# Side chain by side chain: a nanobody against S-adenosylmethionine decarboxylase

The target is S-adenosylmethionine decarboxylase: MMNNWRELAADIIRQRLIVEGTLHSPFTAEQMTKYCSEITKVLNMTSVTAPVCNYDGDYGWCAYMHWKESGMHIYAWDERTPSFFSVDIYTCKYFEPSDAVEYTKNFFGEQLINIVWKE

The starting nanobody, numbered sequentially along its chain, is: DVQLVESGGGLVQPGGSLRLSCAASGFTISLLAQGWFRQAPGKEREFIGSIFINAGIALYAVSEKGRFTISRDNSKNTLYLQMNSLRPEDTAVYYCAARSYSRSSDYAYWGQGTLVTVSS

All structures and effects described here come from computation, and none has been measured in an experiment.

## CDR2 position 52 and the CDR3 loop

Round 1 makes the mutation F52V in the binder's CDR2, where the phenylalanine lies against target residues V42 and D99. The variant is predicted to bind far more weakly. The model finds no reliable placement for it, so there are no new contacts to inspect, but valine is probably too short to fill the space the ring occupied. The starting design remains the template, the best design so far and the one that receives the next mutation.

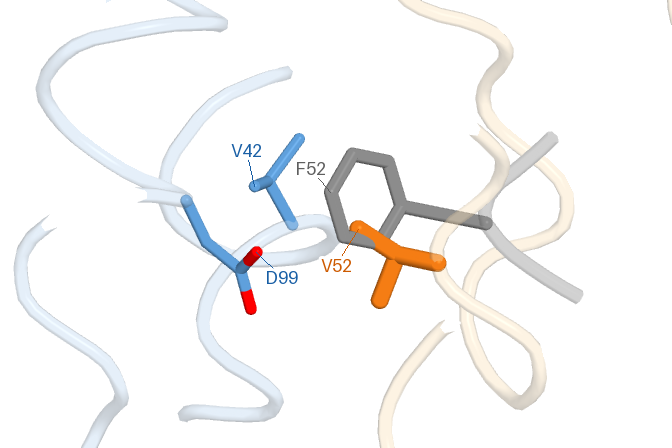
F52V beside target V42 and D99, with the old side chain in gray, the new one in orange and target residues in blue. Here and below, any dashes link polar atoms that lie close in one sampled model; the text follows the consensus of the predictions, so the two can differ.

Round 2 moves to CDR3 with R103S. The binder's arginine rests on target Y94 and also reaches it through a backbone hydrogen bond. Predicted binding is essentially unchanged, and the template keeps R103. The serine only grazes target Y94 and E96, which suggests that the arginine's contacts contribute little on balance.

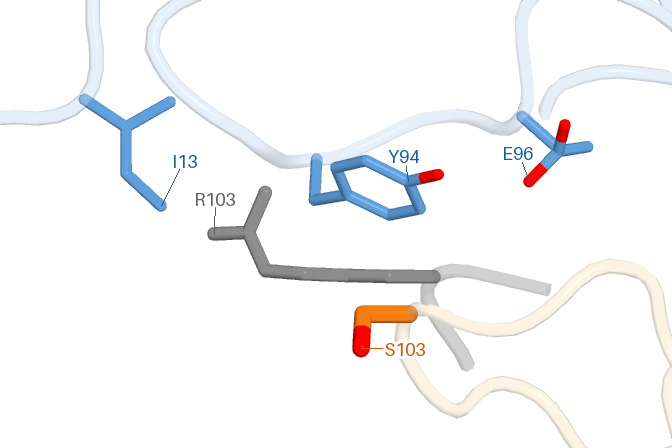
R103S with target I13, Y94 and E96.

In round 3, F52Y adds a hydroxyl to the binder ring that sits on target V42 and D99. The variant comes out about level with the template in the prediction, so F52 stays. Tyrosine preserves the packing and adds a hydrogen bond to target D99. The ring seems to be what counts, and the new bond may do no more than repay the cost of taking polar groups out of water.

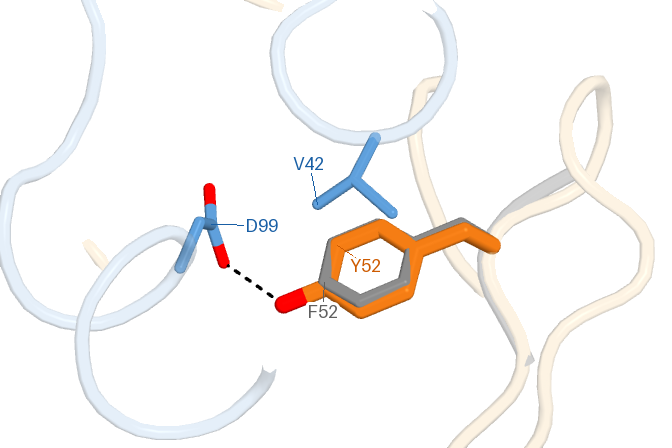
F52Y next to target V42 and D99.

Round 4 tries Y101I, replacing a CDR3 tyrosine that leans on target N44. This mutation is predicted to boost binding, and the variant becomes the template.

The isoleucine itself hardly meets N44, but contacts shift around it. Binder N54 gains a hydrogen bond to target N44, while binder R103 loses its backbone hydrogen bond to target Y94 and binder S105 comes away from target E96. A smaller side chain may let the loops settle differently, though the contacts alone do not explain the gain.

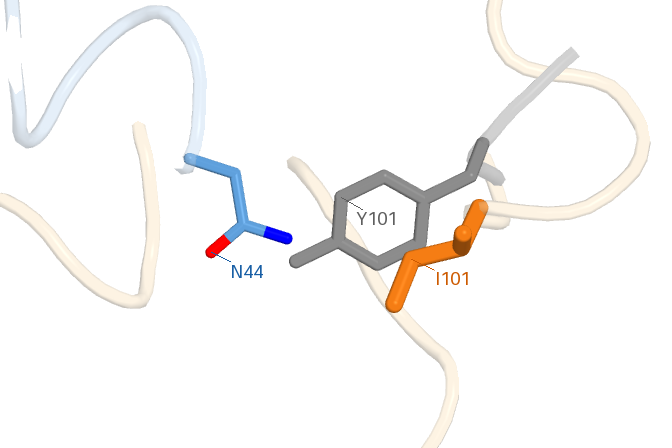
Y101I alongside target N44.

## Across from the target's helices

Round 5 removes a methyl group with A55G. In the template, this CDR2 alanine nestles against target K41 and V42. By the model, the variant is much less likely to bind, and A55 is retained. No dependable complex emerges. Glycine gives up the methyl's packing and makes the backbone more flexible, and either effect could be responsible.

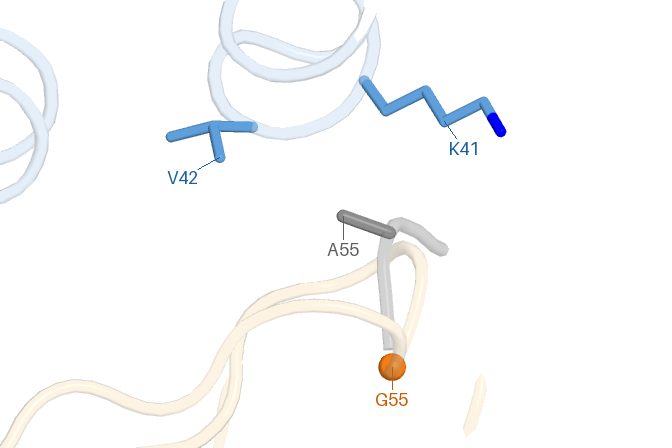
A55G laid onto the earlier design's pose, with target K41 and V42.

Round 6 reverses a charge with R99E, at a CDR3 arginine that forms a salt bridge with the target's D99 (the shared number is a coincidence). The variant comes out far behind in the prediction and is dropped. Its position on the target is uncertain, but a likely explanation is that glutamate removes the salt bridge and sets one negative charge against another.

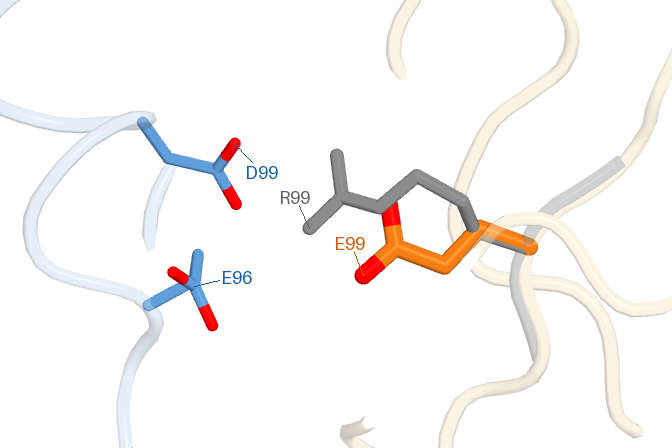
R99E superimposed on the earlier design's pose, near target E96 and D99.

In round 7, I57L changes the branching of a CDR2 side chain that touches target E38 in the current template. Binding is predicted to be weaker, so isoleucine stays.

The leucine lies against target Y103 instead of E38. Elsewhere, binder N54 loses its hydrogen bond to target N44, binder A55 loses its packing with target V42, and binder L59 parts from target E102. Leucine and isoleucine are equal in size, so the difference in shape probably nudges the whole loop out of place.

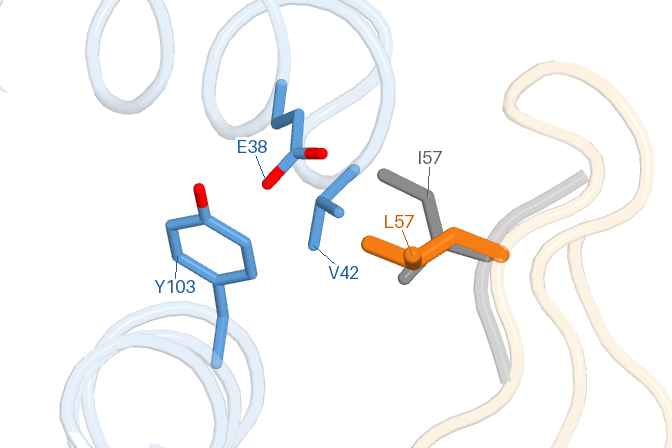
I57L among target E38, V42 and Y103.

Round 8 tests L59F on a CDR2 leucine that contacts E102, Y103 and N106 along a target helix. The model rates the variant less likely to bind, and the template is unchanged. Phenylalanine still reaches target E102 and N106 but no longer sits against Y103. A broad, flat ring apparently fits this surface less well than a compact, branched chain.

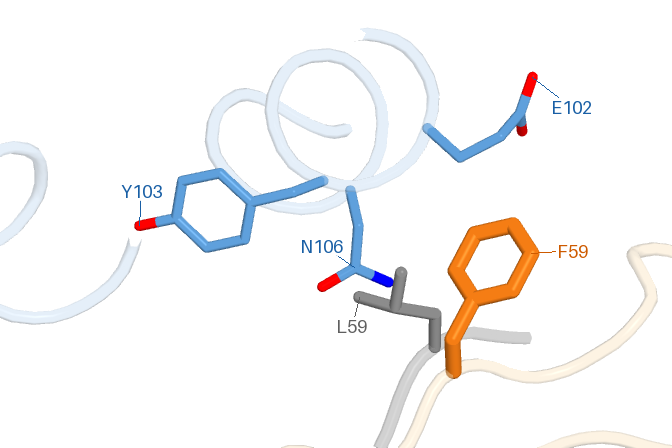
L59F with target E102, Y103 and N106.

Round 9 makes L59N, putting a polar amide where the same leucine meets target E102, Y103 and N106. The mutation is predicted to diminish binding sharply and is not carried forward. The model cannot settle on a bound arrangement. Because asparagine is roughly leucine's shape, the result points to a need for nonpolar character, in addition to the fit suggested by phenylalanine.

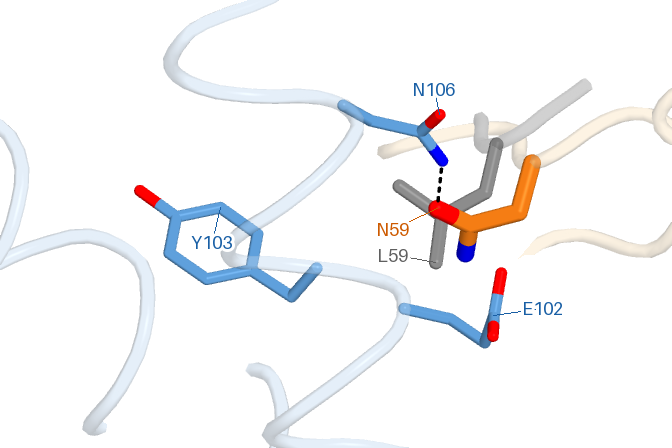
L59N facing target E102, Y103 and N106.

Round 10 returns to the binder ring on target V42 and D99 with F52R. In the prediction, this variant falls well behind the template, which keeps its phenylalanine. No convincing binding geometry is found. Arginine could in principle pair with target D99, but it is probably a poor partner for nonpolar V42. Together with valine and tyrosine, it suggests that binder position 52 needs an aromatic ring.

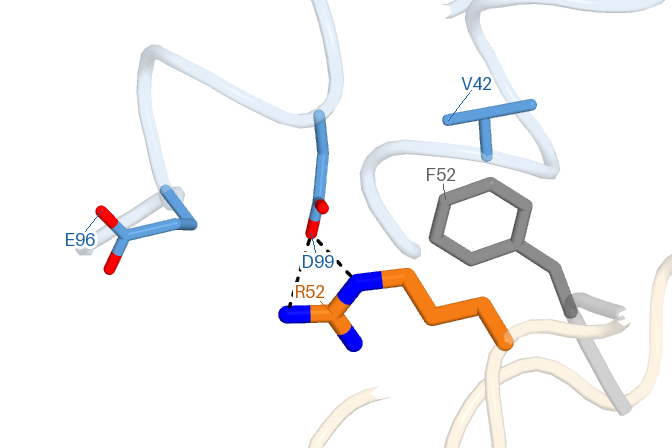
F52R near target V42, E96 and D99.

## The target loops around Y94 and N44

Round 11 introduces S104P in CDR3, where the serine only brushes target Y94 and E96. The variant is predicted to bind much more tightly and takes over as the template, now carrying Y101I+S104P.

The proline presses against target Y94 and F95, and its neighbors engage as well. Binder I101 now rests on target N44, and binder S105 forms hydrogen bonds with target Y94 and E96. Proline offers a nonpolar surface that suits aromatic partners, and it restricts the backbone. It plausibly helps in both ways, making its own contacts while holding CDR3 in a shape that matches the target.

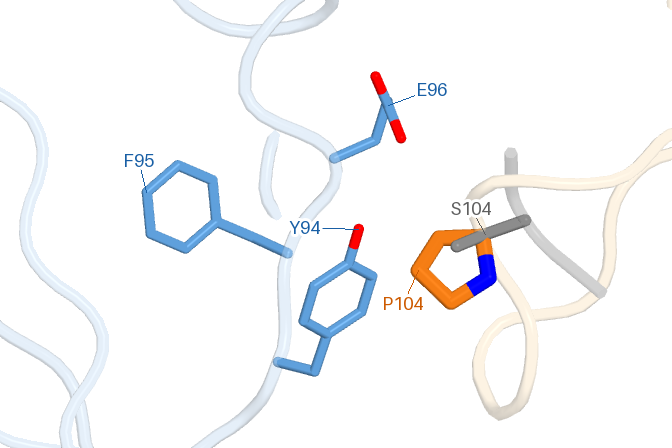
S104P beside target Y94, F95 and E96.

Round 12 brings N54R to CDR2. In this template, the asparagine makes only glancing contact with target K41 and N44. The variant comes out ahead in the prediction, so R54 joins the template. Arginine lies along target K41 and forms hydrogen bonds to N44 and the backbone of M45. Reach is the likely advantage, with the long stem providing packing while the tip delivers hydrogen bond donors to the target loop.

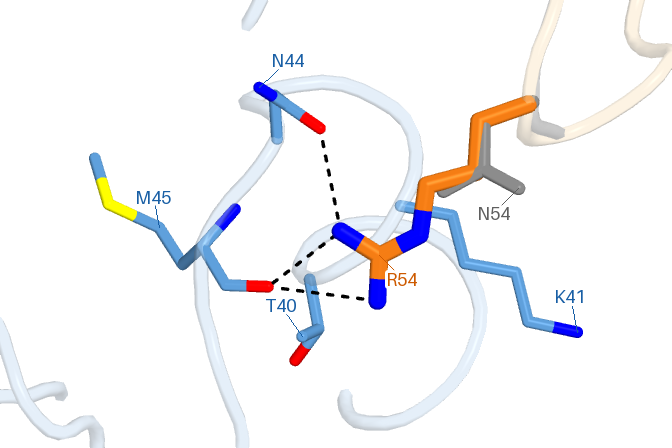
N54R with target T40, K41, N44 and M45.

Round 13 follows with R54T, exchanging the arginine that spans target K41, N44 and M45 for a short, branched residue. Predicted binding drops steeply, and arginine stays. Threonine makes no consistent contact with the target, and neighboring binder A55 loses its hold on target V42. Like asparagine, threonine can form hydrogen bonds, but it seems too short to make them reliably from here.

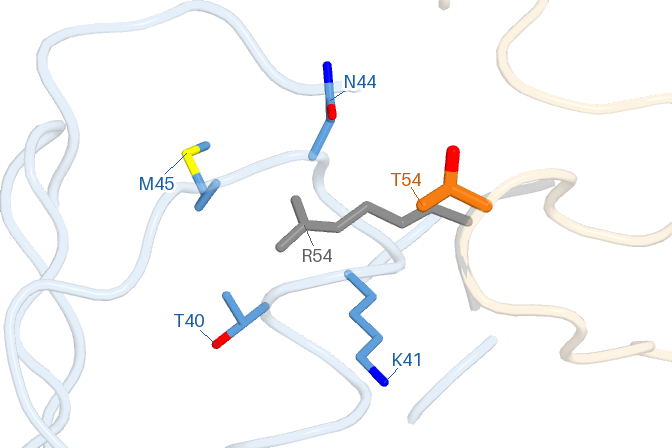
R54T with target T40, K41, N44 and M45.

## Contacts with target D99, N44 and Y103

Round 14 applies R99Y to the binder arginine that pairs with target D99. The model finds this variant far less likely to bind, and it is set aside without yielding a trustworthy pose. Tyrosine brings no negative charge, so repulsion cannot account for both this result and R99E. The simplest shared explanation is the loss of the salt bridge.

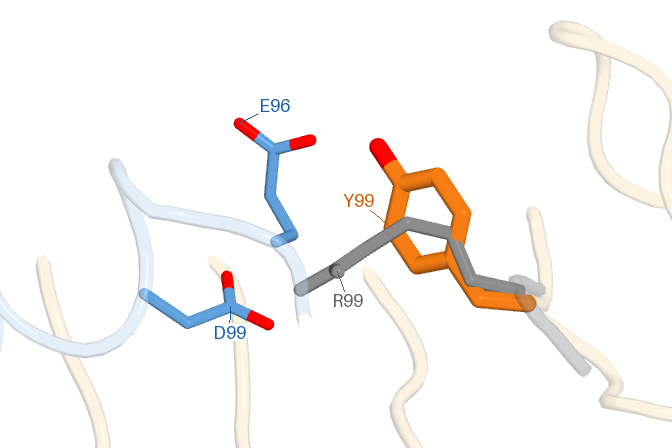
R99Y laid onto the earlier design's pose, near target E96 and D99.

In round 15, I101R replaces the CDR3 isoleucine that sits against target N44. Much weaker binding is predicted, and the template keeps I101. The complex is too uncertain to read contacts from. Isoleucine fares better than both tyrosine and arginine, so the site may prefer a compact side chain, and the positive charge of target K93 could be a further obstacle for arginine.

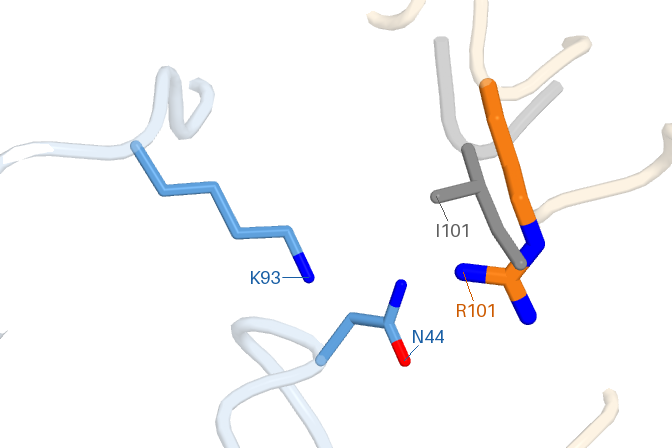
I101R near target N44 and K93.

Round 16 repeats L59F on a template that has since acquired P104 and R54. The binder's leucine still contacts target E102, Y103 and N106. The variant comes out far behind in the prediction, so leucine is kept. This time the model cannot place the nanobody with any certainty. The penalty is larger than in round 8, perhaps because the more closely engaged loops leave less freedom to accommodate a ring.

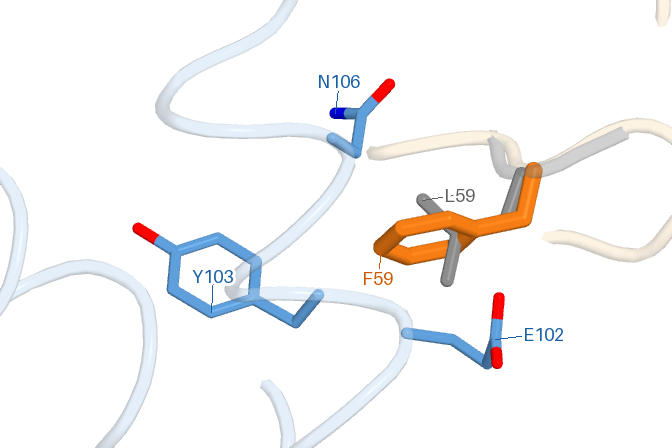
L59F overlaid on the earlier design's pose, with target E102, Y103 and N106.

## The whole interface

The best design overall carries N54R+Y101I+S104P. It is predicted to bind far more tightly than the starting nanobody, and the model is confident about its interface.

Its sequence is: DVQLVESGGGLVQPGGSLRLSCAASGFTISLLAQGWFRQAPGKEREFIGSIFIRAGIALYAVSEKGRFTISRDNSKNTLYLQMNSLRPEDTAVYYCAARSISRPSDYAYWGQGTLVTVSS

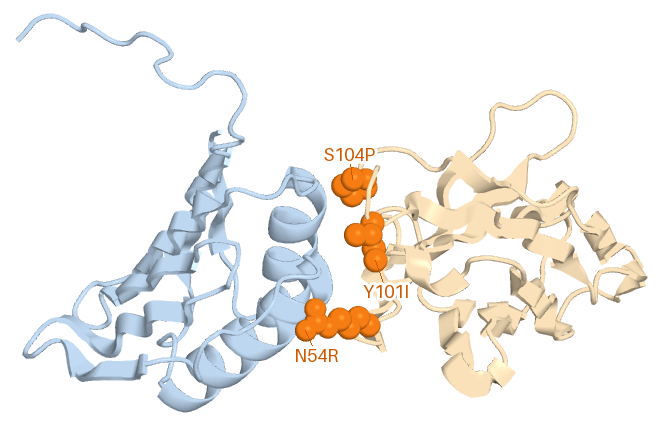
The whole final complex, with the target in pale blue, the binder in pale orange and the side chains that differ from the start as orange spheres.

Against the target's helices, the predictions favor closely fitted, mostly nonpolar side chains from CDR2. That means an aromatic ring at binder position 52 for target V42 and D99, alanine at 55 for K41 and V42, isoleucine at 57 for E38 and Y103, and leucine at 59 for E102, Y103 and N106. From CDR3, they favor arginine at 99 to pair with target D99.

At the target's loops, they favor a long hydrogen bond donor, arginine, at binder position 54 to reach N44 and M45, and a compact isoleucine at 101 beside N44. Proline at binder position 104 suits target Y94 and F95, with binder S105 bonding to Y94 and E96. Binder position 103 appears to matter less, since serine did about as well as arginine.

The changes to avoid, by the model, are removing the ring at binder position 52, the methyl at 55 or the positive charge at 99, shortening 54, altering the branching at 57, making 59 aromatic or polar, and putting arginine at 101.